The target is a recombinase family protein from Clostridium.

Target sequence: MALIGYARVSKKDQNLDRQVDQLKEYGIPKRNMYVEKYSGTSKDRPMLKKMLEELESNDIVVVVDITRISRSSKDLLGLVDEIKEKGASIKSLKGI

Starting binder sequence: SNARAELIRRLSNVIDQQREPIARHILETMATSTGPIDYKAIESGPEFQRLSKALLRVMGVKQRPGESLLDVLDRGEKLLFALEQ

Computed backbone of the complex, before any changes:
Amino acid sequence: MALIGYARVSKKDQNLDRQVDQLKEYGIPKRNMYVEKYSGTSKDRPMLKKMLEELESNDIVVVVDITRISRSSKDLLGLVDEIKEKGASIKSLKGI
Amino acid sequence: SNARAELIRRLSNVIDQQREPIARHILETMATSTGPIDYKAIESGPEFQRLSKALLRVMGVKQRPGESLLDVLDRGEKLLFALEQ
């Protein structure tokens, strides 16, 4: 079991350093961080794709806010389904 | 135009207000499930129902025959994206 972090800028929060710090405070080591430098209109999320490819059973994906990992409700459903198929789970720190 | 700008504003307000409750509903529903995605369980949530109805109202349309509430939500999100281009 490992804690896996994913961070990305959003419309509401452009500060990646703050997101990474919050995930480190939660206990996620830097080597388990996946950081997406590009946001906005780009459909490509190469670090998210890499994270999903490397995800292992019983891992926990952690994001500061669910809007960091999903663009839409359908996108979120697909991501959660893929994470569950790997035997992993997802947690959002905001909105607990 | 003013009509386009107003539609963008109304769609944004509805979608932004419900984004986190909808995501929480999806995460909670899927965390306790096994096997394939249960779209009926997801769509039955009050937050999902509320958002879908509000989107239909803002867009001025009816739910299409055979259209799921997820499809309604997707249609609203895609319309907003297209209008913002």
């Amino acid at each position: 079991m490992a804690l896996i972090g994913y961070a990305r800028v959003s419309k509401k929060d452009q500060n990646l350093d703050r997101q990474v710090d919050q995930l480190k405070e939660y206990g996620i080591p830097k080597r388990n961080m996946y950081v997406e430098k590009y946001s906005g209109t780009s459909k490509d999320r190469p670090m998210l794709k890499k994270m999903l490819e490397e995800l292992e059973s019983n891992d926990i994906v952690v994001v500061v806010d669910i809007t960091r990992i999903s663009r839409s409700s359908k996108d979120l459903l697909g991501l959660v389904d893929e994470i569950k198929e790997k035997g992993a789970s997802i947690k959002s720190l905001k909105g607990i | 135009s003013n009509a386009r700008a107003e539609l963008i504003r109304r769609l944004s307000n509805v979608i932004d207000q419900q984004r986190e409750p909808i995501a929480r509903h999806i995460l909670e529903t899927m965390a306790t499930s096994t096997g394939p995605i249960d779209y009926k369980a997801i769509e039955s949530g009050p937050e999902f129902q509320r958002l879908s109805k509000a989107l239909l109202r803002v867009m001025g349309v009816k739910q299409r025959p055979g259209e799921s509430l997820l499809d309604v939500l997707d249609r609203g999100e895609k319309l907003l994206f297209a209008l913002e281009q």

All structures and binding changes described here come from a computational model of the interface, and none is measured.

Trial 1 makes the edit I26->K in the starting binder, the first parent sequence. I26, in helix 1, rests against the target's S73, L76 and L77. Following this edit, the complex shows severely impaired predicted binding, and the parent sequence stays. The model cannot place the variant with confidence. A likely reason is that a charged amine is costly to bury against two leucines.

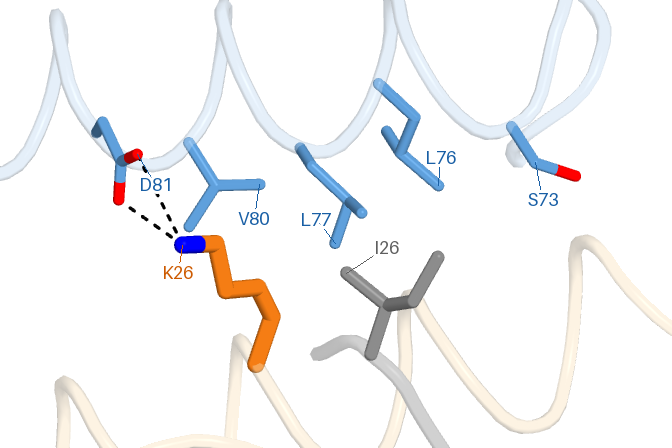
I26->K near target S73, L76, L77, V80 and D81, with the old side chain in gray, the new one in orange and target residues in blue. Only one of the repeated predictions is pictured each time, with dashes for its possible hydrogen bonds; the description keeps to bonds found in a majority of the models.

Trial 2 is L73->Y, at a helix 4 leucine that contacts the target's S73. Per the model, the edit probably impairs recognition of the target, so it is dropped. Tyrosine keeps the S73 contact, and binder I37 gains one with target L77. These contacts do not explain the decline, though the larger ring may fit less comfortably.

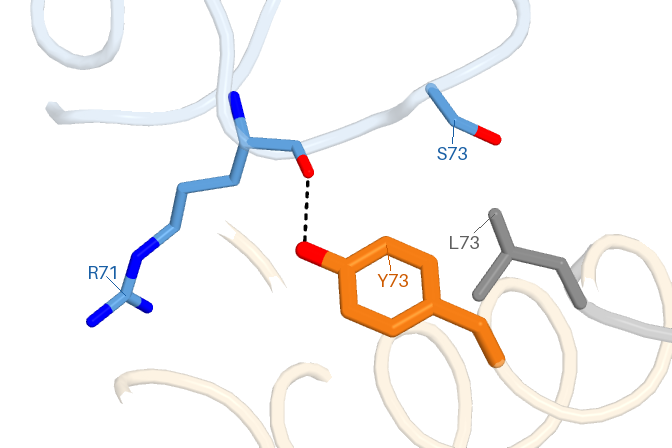
L73->Y with target R71 and S73.

Trial 3, D74->G, removes a helix 4 side chain that lies against the target's K74 and forms a salt bridge with it. The variant is predicted to bind less tightly than the parent sequence and is set aside. Its placement on the target is uncertain. Glycine gives up the charge pair and tends to destabilize helices, and either effect could contribute.

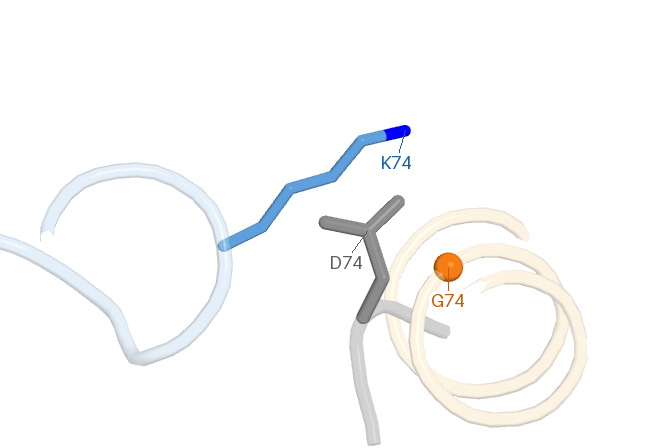
D74->G with target K74.

Trial 4 is E84->I, near the end of helix 4, where the glutamate only grazes the target's K11. The short version of the prediction: likely no change in binding, and the parent sequence stays. Isoleucine makes no lasting contact with the target. The glancing contact it replaces seems to be worth little in this design.

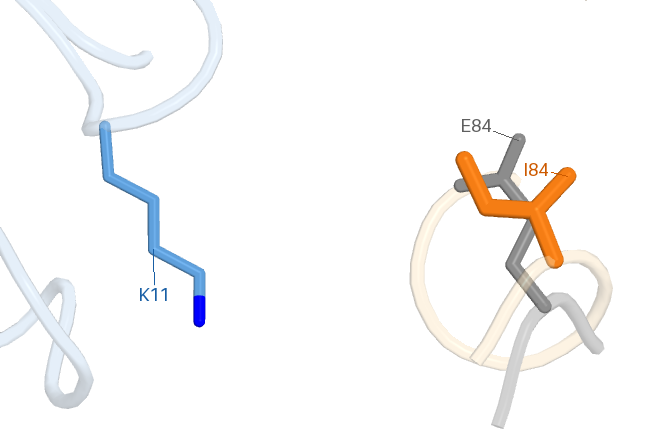
E84->I with target K11.

Trial 5, R19->E, reverses the charge of a helix 1 residue that leans on the target's T67. With this edit, the modelled complex shows impaired binding, and arginine is retained. Glutamate still reaches T67. Binder R24 loses its hydrogen bond to the backbone of target G95, while new contacts appear with target I96, K84 and L77. The shorter, acidic side chain may shift how the binder sits, but these mixed changes give no clear cause.

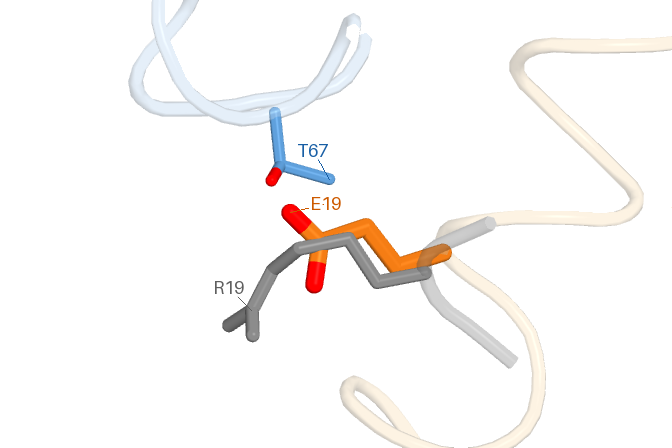
R19->E with target T67.

Trial 6 is L70->Q, at a helix 4 leucine that meets the target's L77. According to the model, the edit probably impairs recognition severely, and it is discarded. No reliable bound arrangement emerges. Glutamine is close to leucine in size, which suggests that the trouble is a polar amide in a hydrophobic contact.

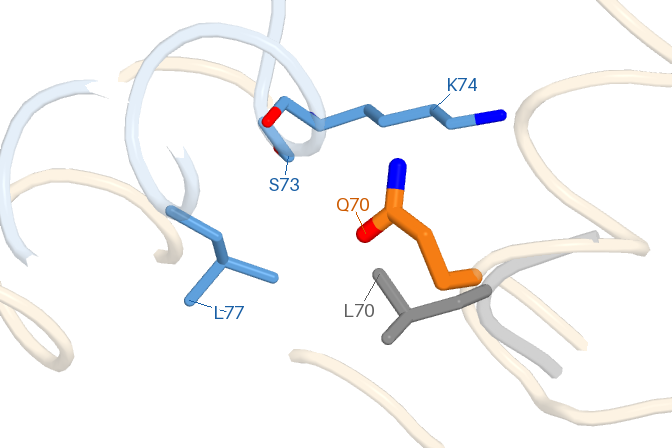
L70->Q with target S73, K74 and L77.

Trial 7 tries L70->R at the same leucine, again replacing its contact with target L77. This variant is expected to bind far less tightly than the parent sequence, so leucine stays. The model again fails to settle on a placement. Arginine could also be repelled by the target's K74, but the simpler inference, which covers glutamine too, is that L77 needs a nonpolar partner here.

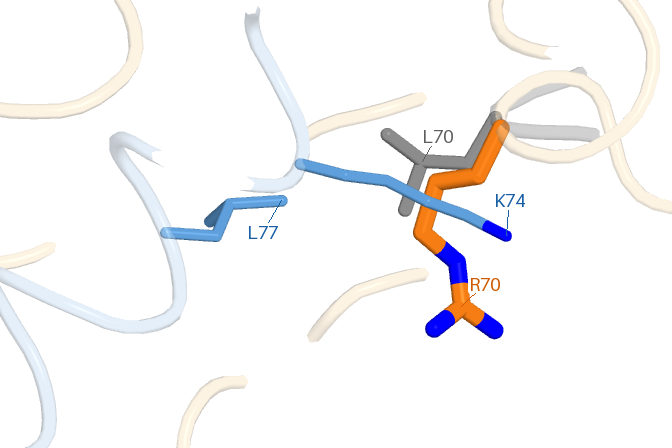
L70->R, laid onto the earlier design's pose, with target K74 and L77.

Trial 8 is A82->D, at a helix 4 position with no persistent target contact. In short, the prediction is likely better binding, and the variant becomes the parent sequence. The aspartate does not engage the target either. Elsewhere, binder I26 gains a contact with target V80, L27 with I96 and M30 with S89, while binder A23 leaves target I66 and L73 leaves S73. The benefit appears indirect, perhaps from a small reseating of helix 1 or from added negative charge near a basic target surface.

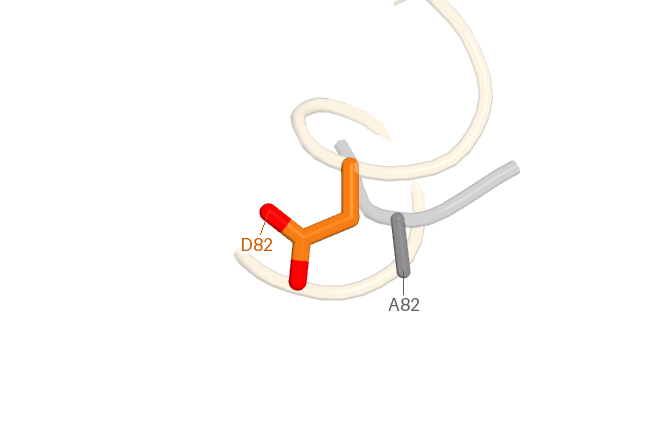
A82->D, with no target residue close enough to be drawn.

Trial 9, I37->V, shortens a residue in the loop after helix 1. In the new parent sequence, I37 fits against the target's L77, V80, D81 and K84. After the edit, the complex shows greatly impaired predicted binding, and the parent sequence stands. Valine reaches only D81. It is just one methylene group smaller, so the full reach of isoleucine seems necessary to cover this stretch of target helix.

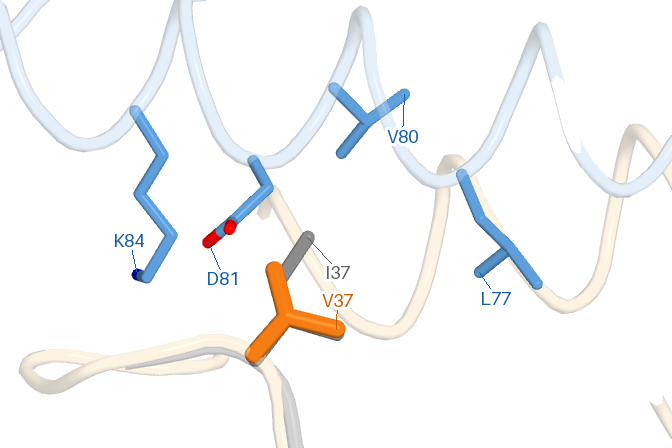
I37->V with target L77, V80, D81 and K84.

Trial 10 is E77->L in helix 4. The glutamate sits against the target's S72 and S73 and hydrogen bonds to both the side chain and the backbone of S73. Per the model, the edit probably weakens recognition, and it is not kept. Leucine merely brushes target R71 and S73, and binder M30 loses its backbone hydrogen bond to target K84. A carboxylate is well suited to accept hydrogen bonds from a serine near the start of a helix, and their loss is the likely cost.

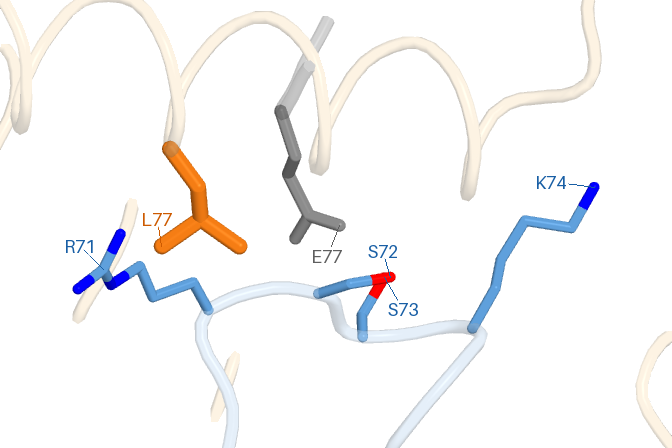
E77->L with target R71, S72, S73 and K74.

Trial 11, D71->Q, neutralizes a helix 4 aspartate that forms a salt bridge with the target's K74. The variant is predicted to bind much less tightly than the parent sequence and is dropped. Glutamine finds no regular partner. Binder Y39 also loses its hydrogen bond to target D81, and binder E20 ends up near the like-charged target D65. The salt bridge may therefore help hold the wider interface in register.

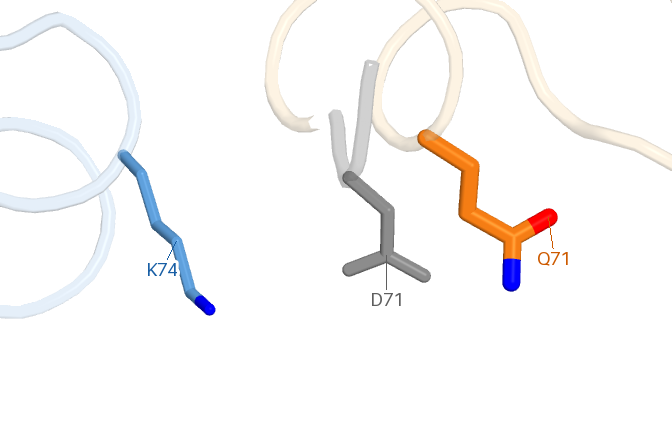
D71->Q with target K74.

Trial 12 is Y39->F in helix 2. The tyrosine lies against the target's L77 and D81 and hydrogen bonds to D81. The short version from the model: likely much worse binding, so tyrosine stays. Phenylalanine keeps both ring contacts but cannot make the hydrogen bond, and binder L70 slips away from target K74. Since only the hydroxyl is removed, its bond to D81 is the most plausible source of the difference.

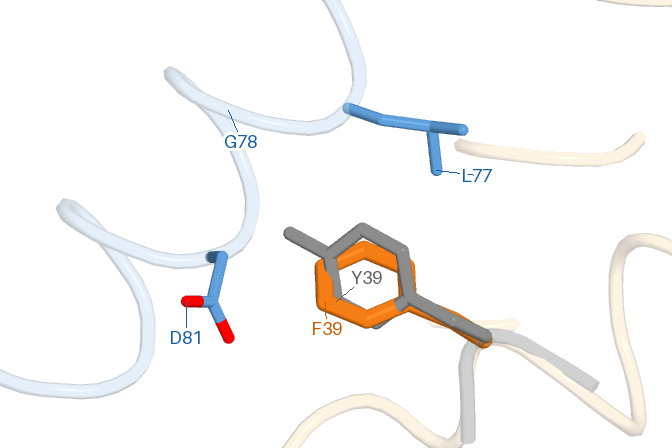
Y39->F with target L77, G78 and D81.

Trial 13, I37->T, returns to the loop isoleucine that spans target L77, V80, D81 and K84. Following the edit, modelled binding is strongly impaired, and the parent sequence is unchanged. Threonine hydrogen bonds to D81 but gives up the other contacts, and binder M30 withdraws from target S89 and I90. As with valine, the side chain seems too short, and a new polar bond does not compensate.

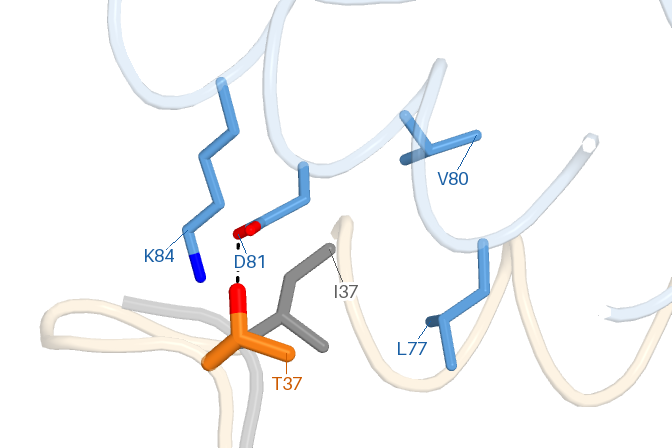
I37->T with target L77, V80, D81 and K84.

Trial 14 is I22->F, at a helix 1 residue that only skims the target's S73. The model indicates that the edit probably impairs recognition, and it is left out. Phenylalanine makes fuller contact with S73 and reaches L77, but binder R19 loses target T67, I26 loses L76 and I37 loses K84. The ring may gain its own contacts by displacing those of other residues.

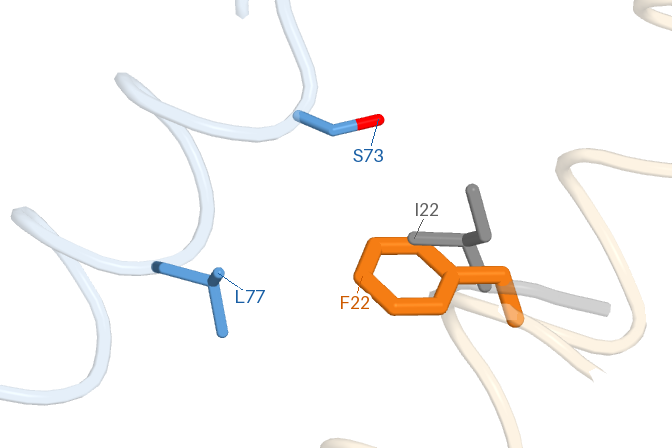
I22->F with target S73 and L77.

Trial 15, I37->H, puts a polar ring in place of the loop isoleucine and its contacts with target L77, V80, D81 and K84. The variant is expected to bind far less tightly than the parent sequence, so isoleucine remains. Histidine touches and hydrogen bonds to D81 alone, while binder I26 loses target V80 and M30 loses S89 and I90. Valine, threonine and histidine all give up L77, V80 and K84, which suggests that this site needs both the length and the nonpolar shape of isoleucine.

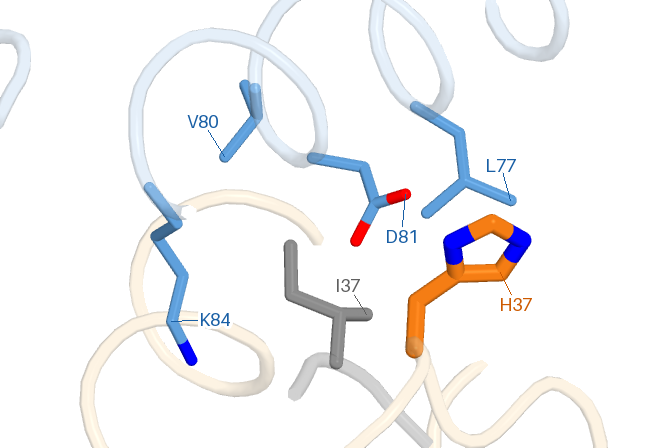
I37->H with target L77, V80, D81 and K84.

Trial 16 is E20->K, a charge reversal at a helix 1 residue resting on the target's T67. Put briefly, the prediction is likely no change in binding, and the parent sequence is retained. Lysine makes only light contact with target T67 and I96. Binder R19 and D74 gain hydrogen bonds, while R19 and I26 shed some packing. These shifts may offset one another, and the charge at position 20 seems to matter little.

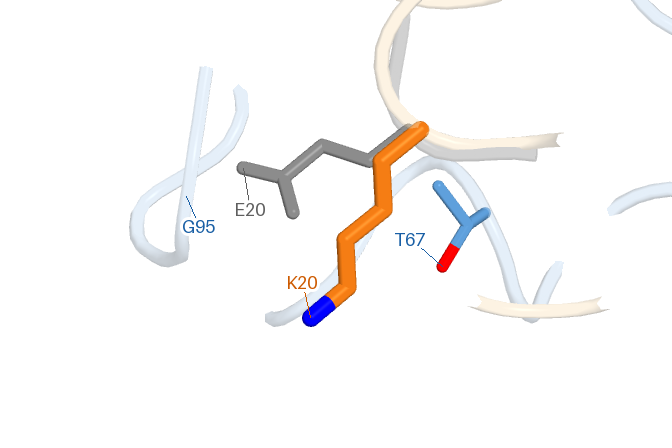
E20->K with target T67 and G95.

Trial 17, T29->D, changes a helix 1 threonine that has no consistent contact with the target. With this edit, the complex shows improved predicted binding, and the variant becomes the parent sequence, carrying A82->D with it. The aspartate forms a salt bridge with target K84. Binder D16 also pairs with target K12 and I22 reaches L77, although M30 loses its contact with V80 and its backbone bond to K84. The gain plausibly comes from giving the lysine an acidic partner at a previously unused position.

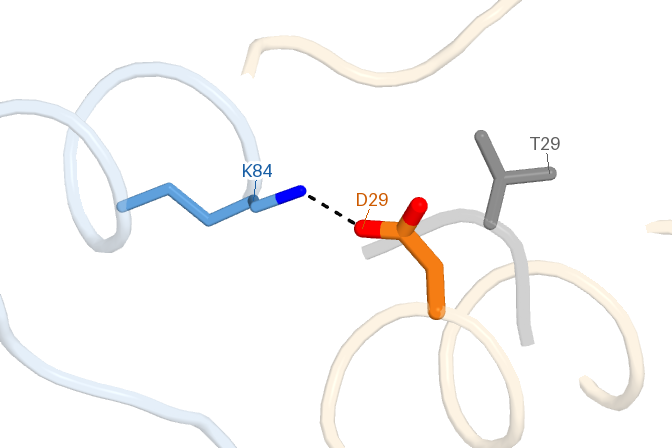
T29->D with target K84.

Trial 18 is V61->I, in a binder loop where the valine makes no sustained target contact. Per the model, the edit probably impairs recognition severely, and it is discarded. Isoleucine also stays clear of the target, and binder L27 loses its contact with target S92. That hardly explains so large a drop, though the extra bulk might disturb the binder's own packing.

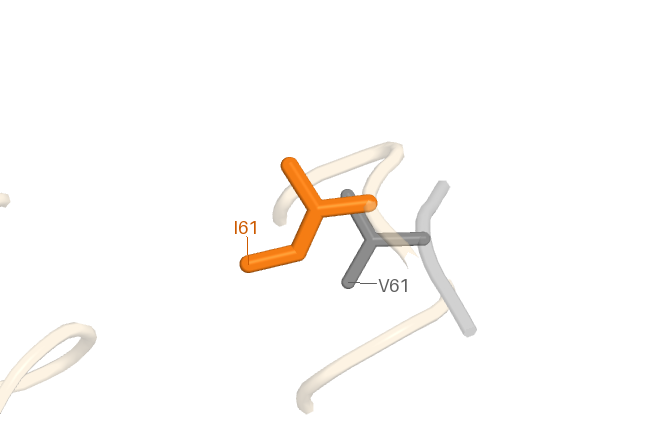
V61->I, with no target residue near enough to be drawn.

Trial 19, T34->A, trims a residue in the loop after helix 1 that lightly touches the target's K84. The variant is predicted to bind much less tightly than the parent sequence and is not carried forward. Alanine still grazes K84, but binder D16 loses its salt bridge with target K12, L27 leaves S92 and I42 leaves L77. Threonine may help shape the loop that presents I37, although the contacts do not establish this.

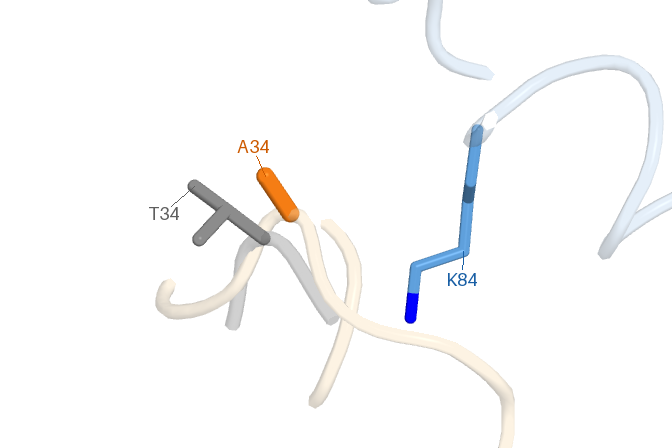
T34->A with target K84.

The best design overall is the trial 17 variant, which combines A82->D and T29->D. It has a confidently modelled interface and is predicted to bind far better than the starting binder.

Final binder sequence: SNARAELIRRLSNVIDQQREPIARHILEDMATSTGPIDYKAIESGPEFQRLSKALLRVMGVKQRPGESLLDVLDRGEKLLFDLEQ

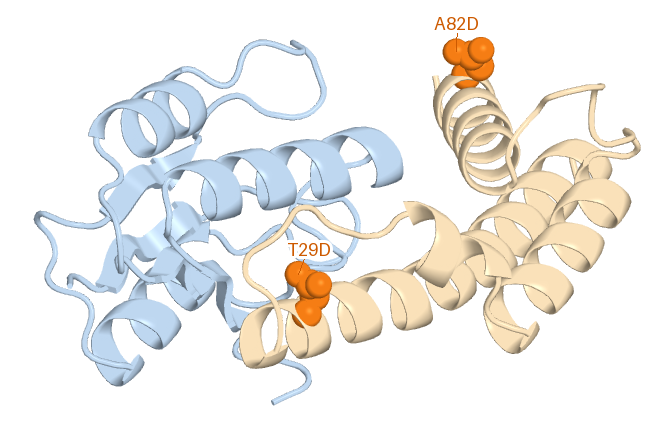
The whole final complex, with the target in pale blue, the binder in pale orange and the side chains that differ from the start as orange spheres.

The predictions favor a binder that covers the target's helical patch of L76, L77 and V80 with well-fitted nonpolar side chains. Binder I26, I37 and L70 are central to this, with I22, Y39 and I42 also meeting L77 and M30 extending to the target strand at S89 and I90. Isoleucine is preferred at 37 over every replacement tried.

Around that patch, the model favors acidic partners for the target's lysines, notably binder D71 and D74 near K74 and D29 at K84. It also favors specific hydrogen bonds, from the binder's Y39 hydroxyl to target D81 and between binder E77 and target S73. Acid is not favored everywhere: position 19, beside target T67 and R71, does better with arginine. Positions 20 and 84 tolerate the edits tried, although binder E84 pairs with target K11 and R71 in the final design and may matter more there.

The edits to avoid, by these predictions, are polar or charged side chains at 26 and 70, shorter or polar ones at 37, aromatic rings at 22 and 73, and removal of the charges and hydroxyl that pair with the target. Positions with little or no target contact also need care, since the model favors aspartate at 82 and strongly prefers to keep T34 and V61.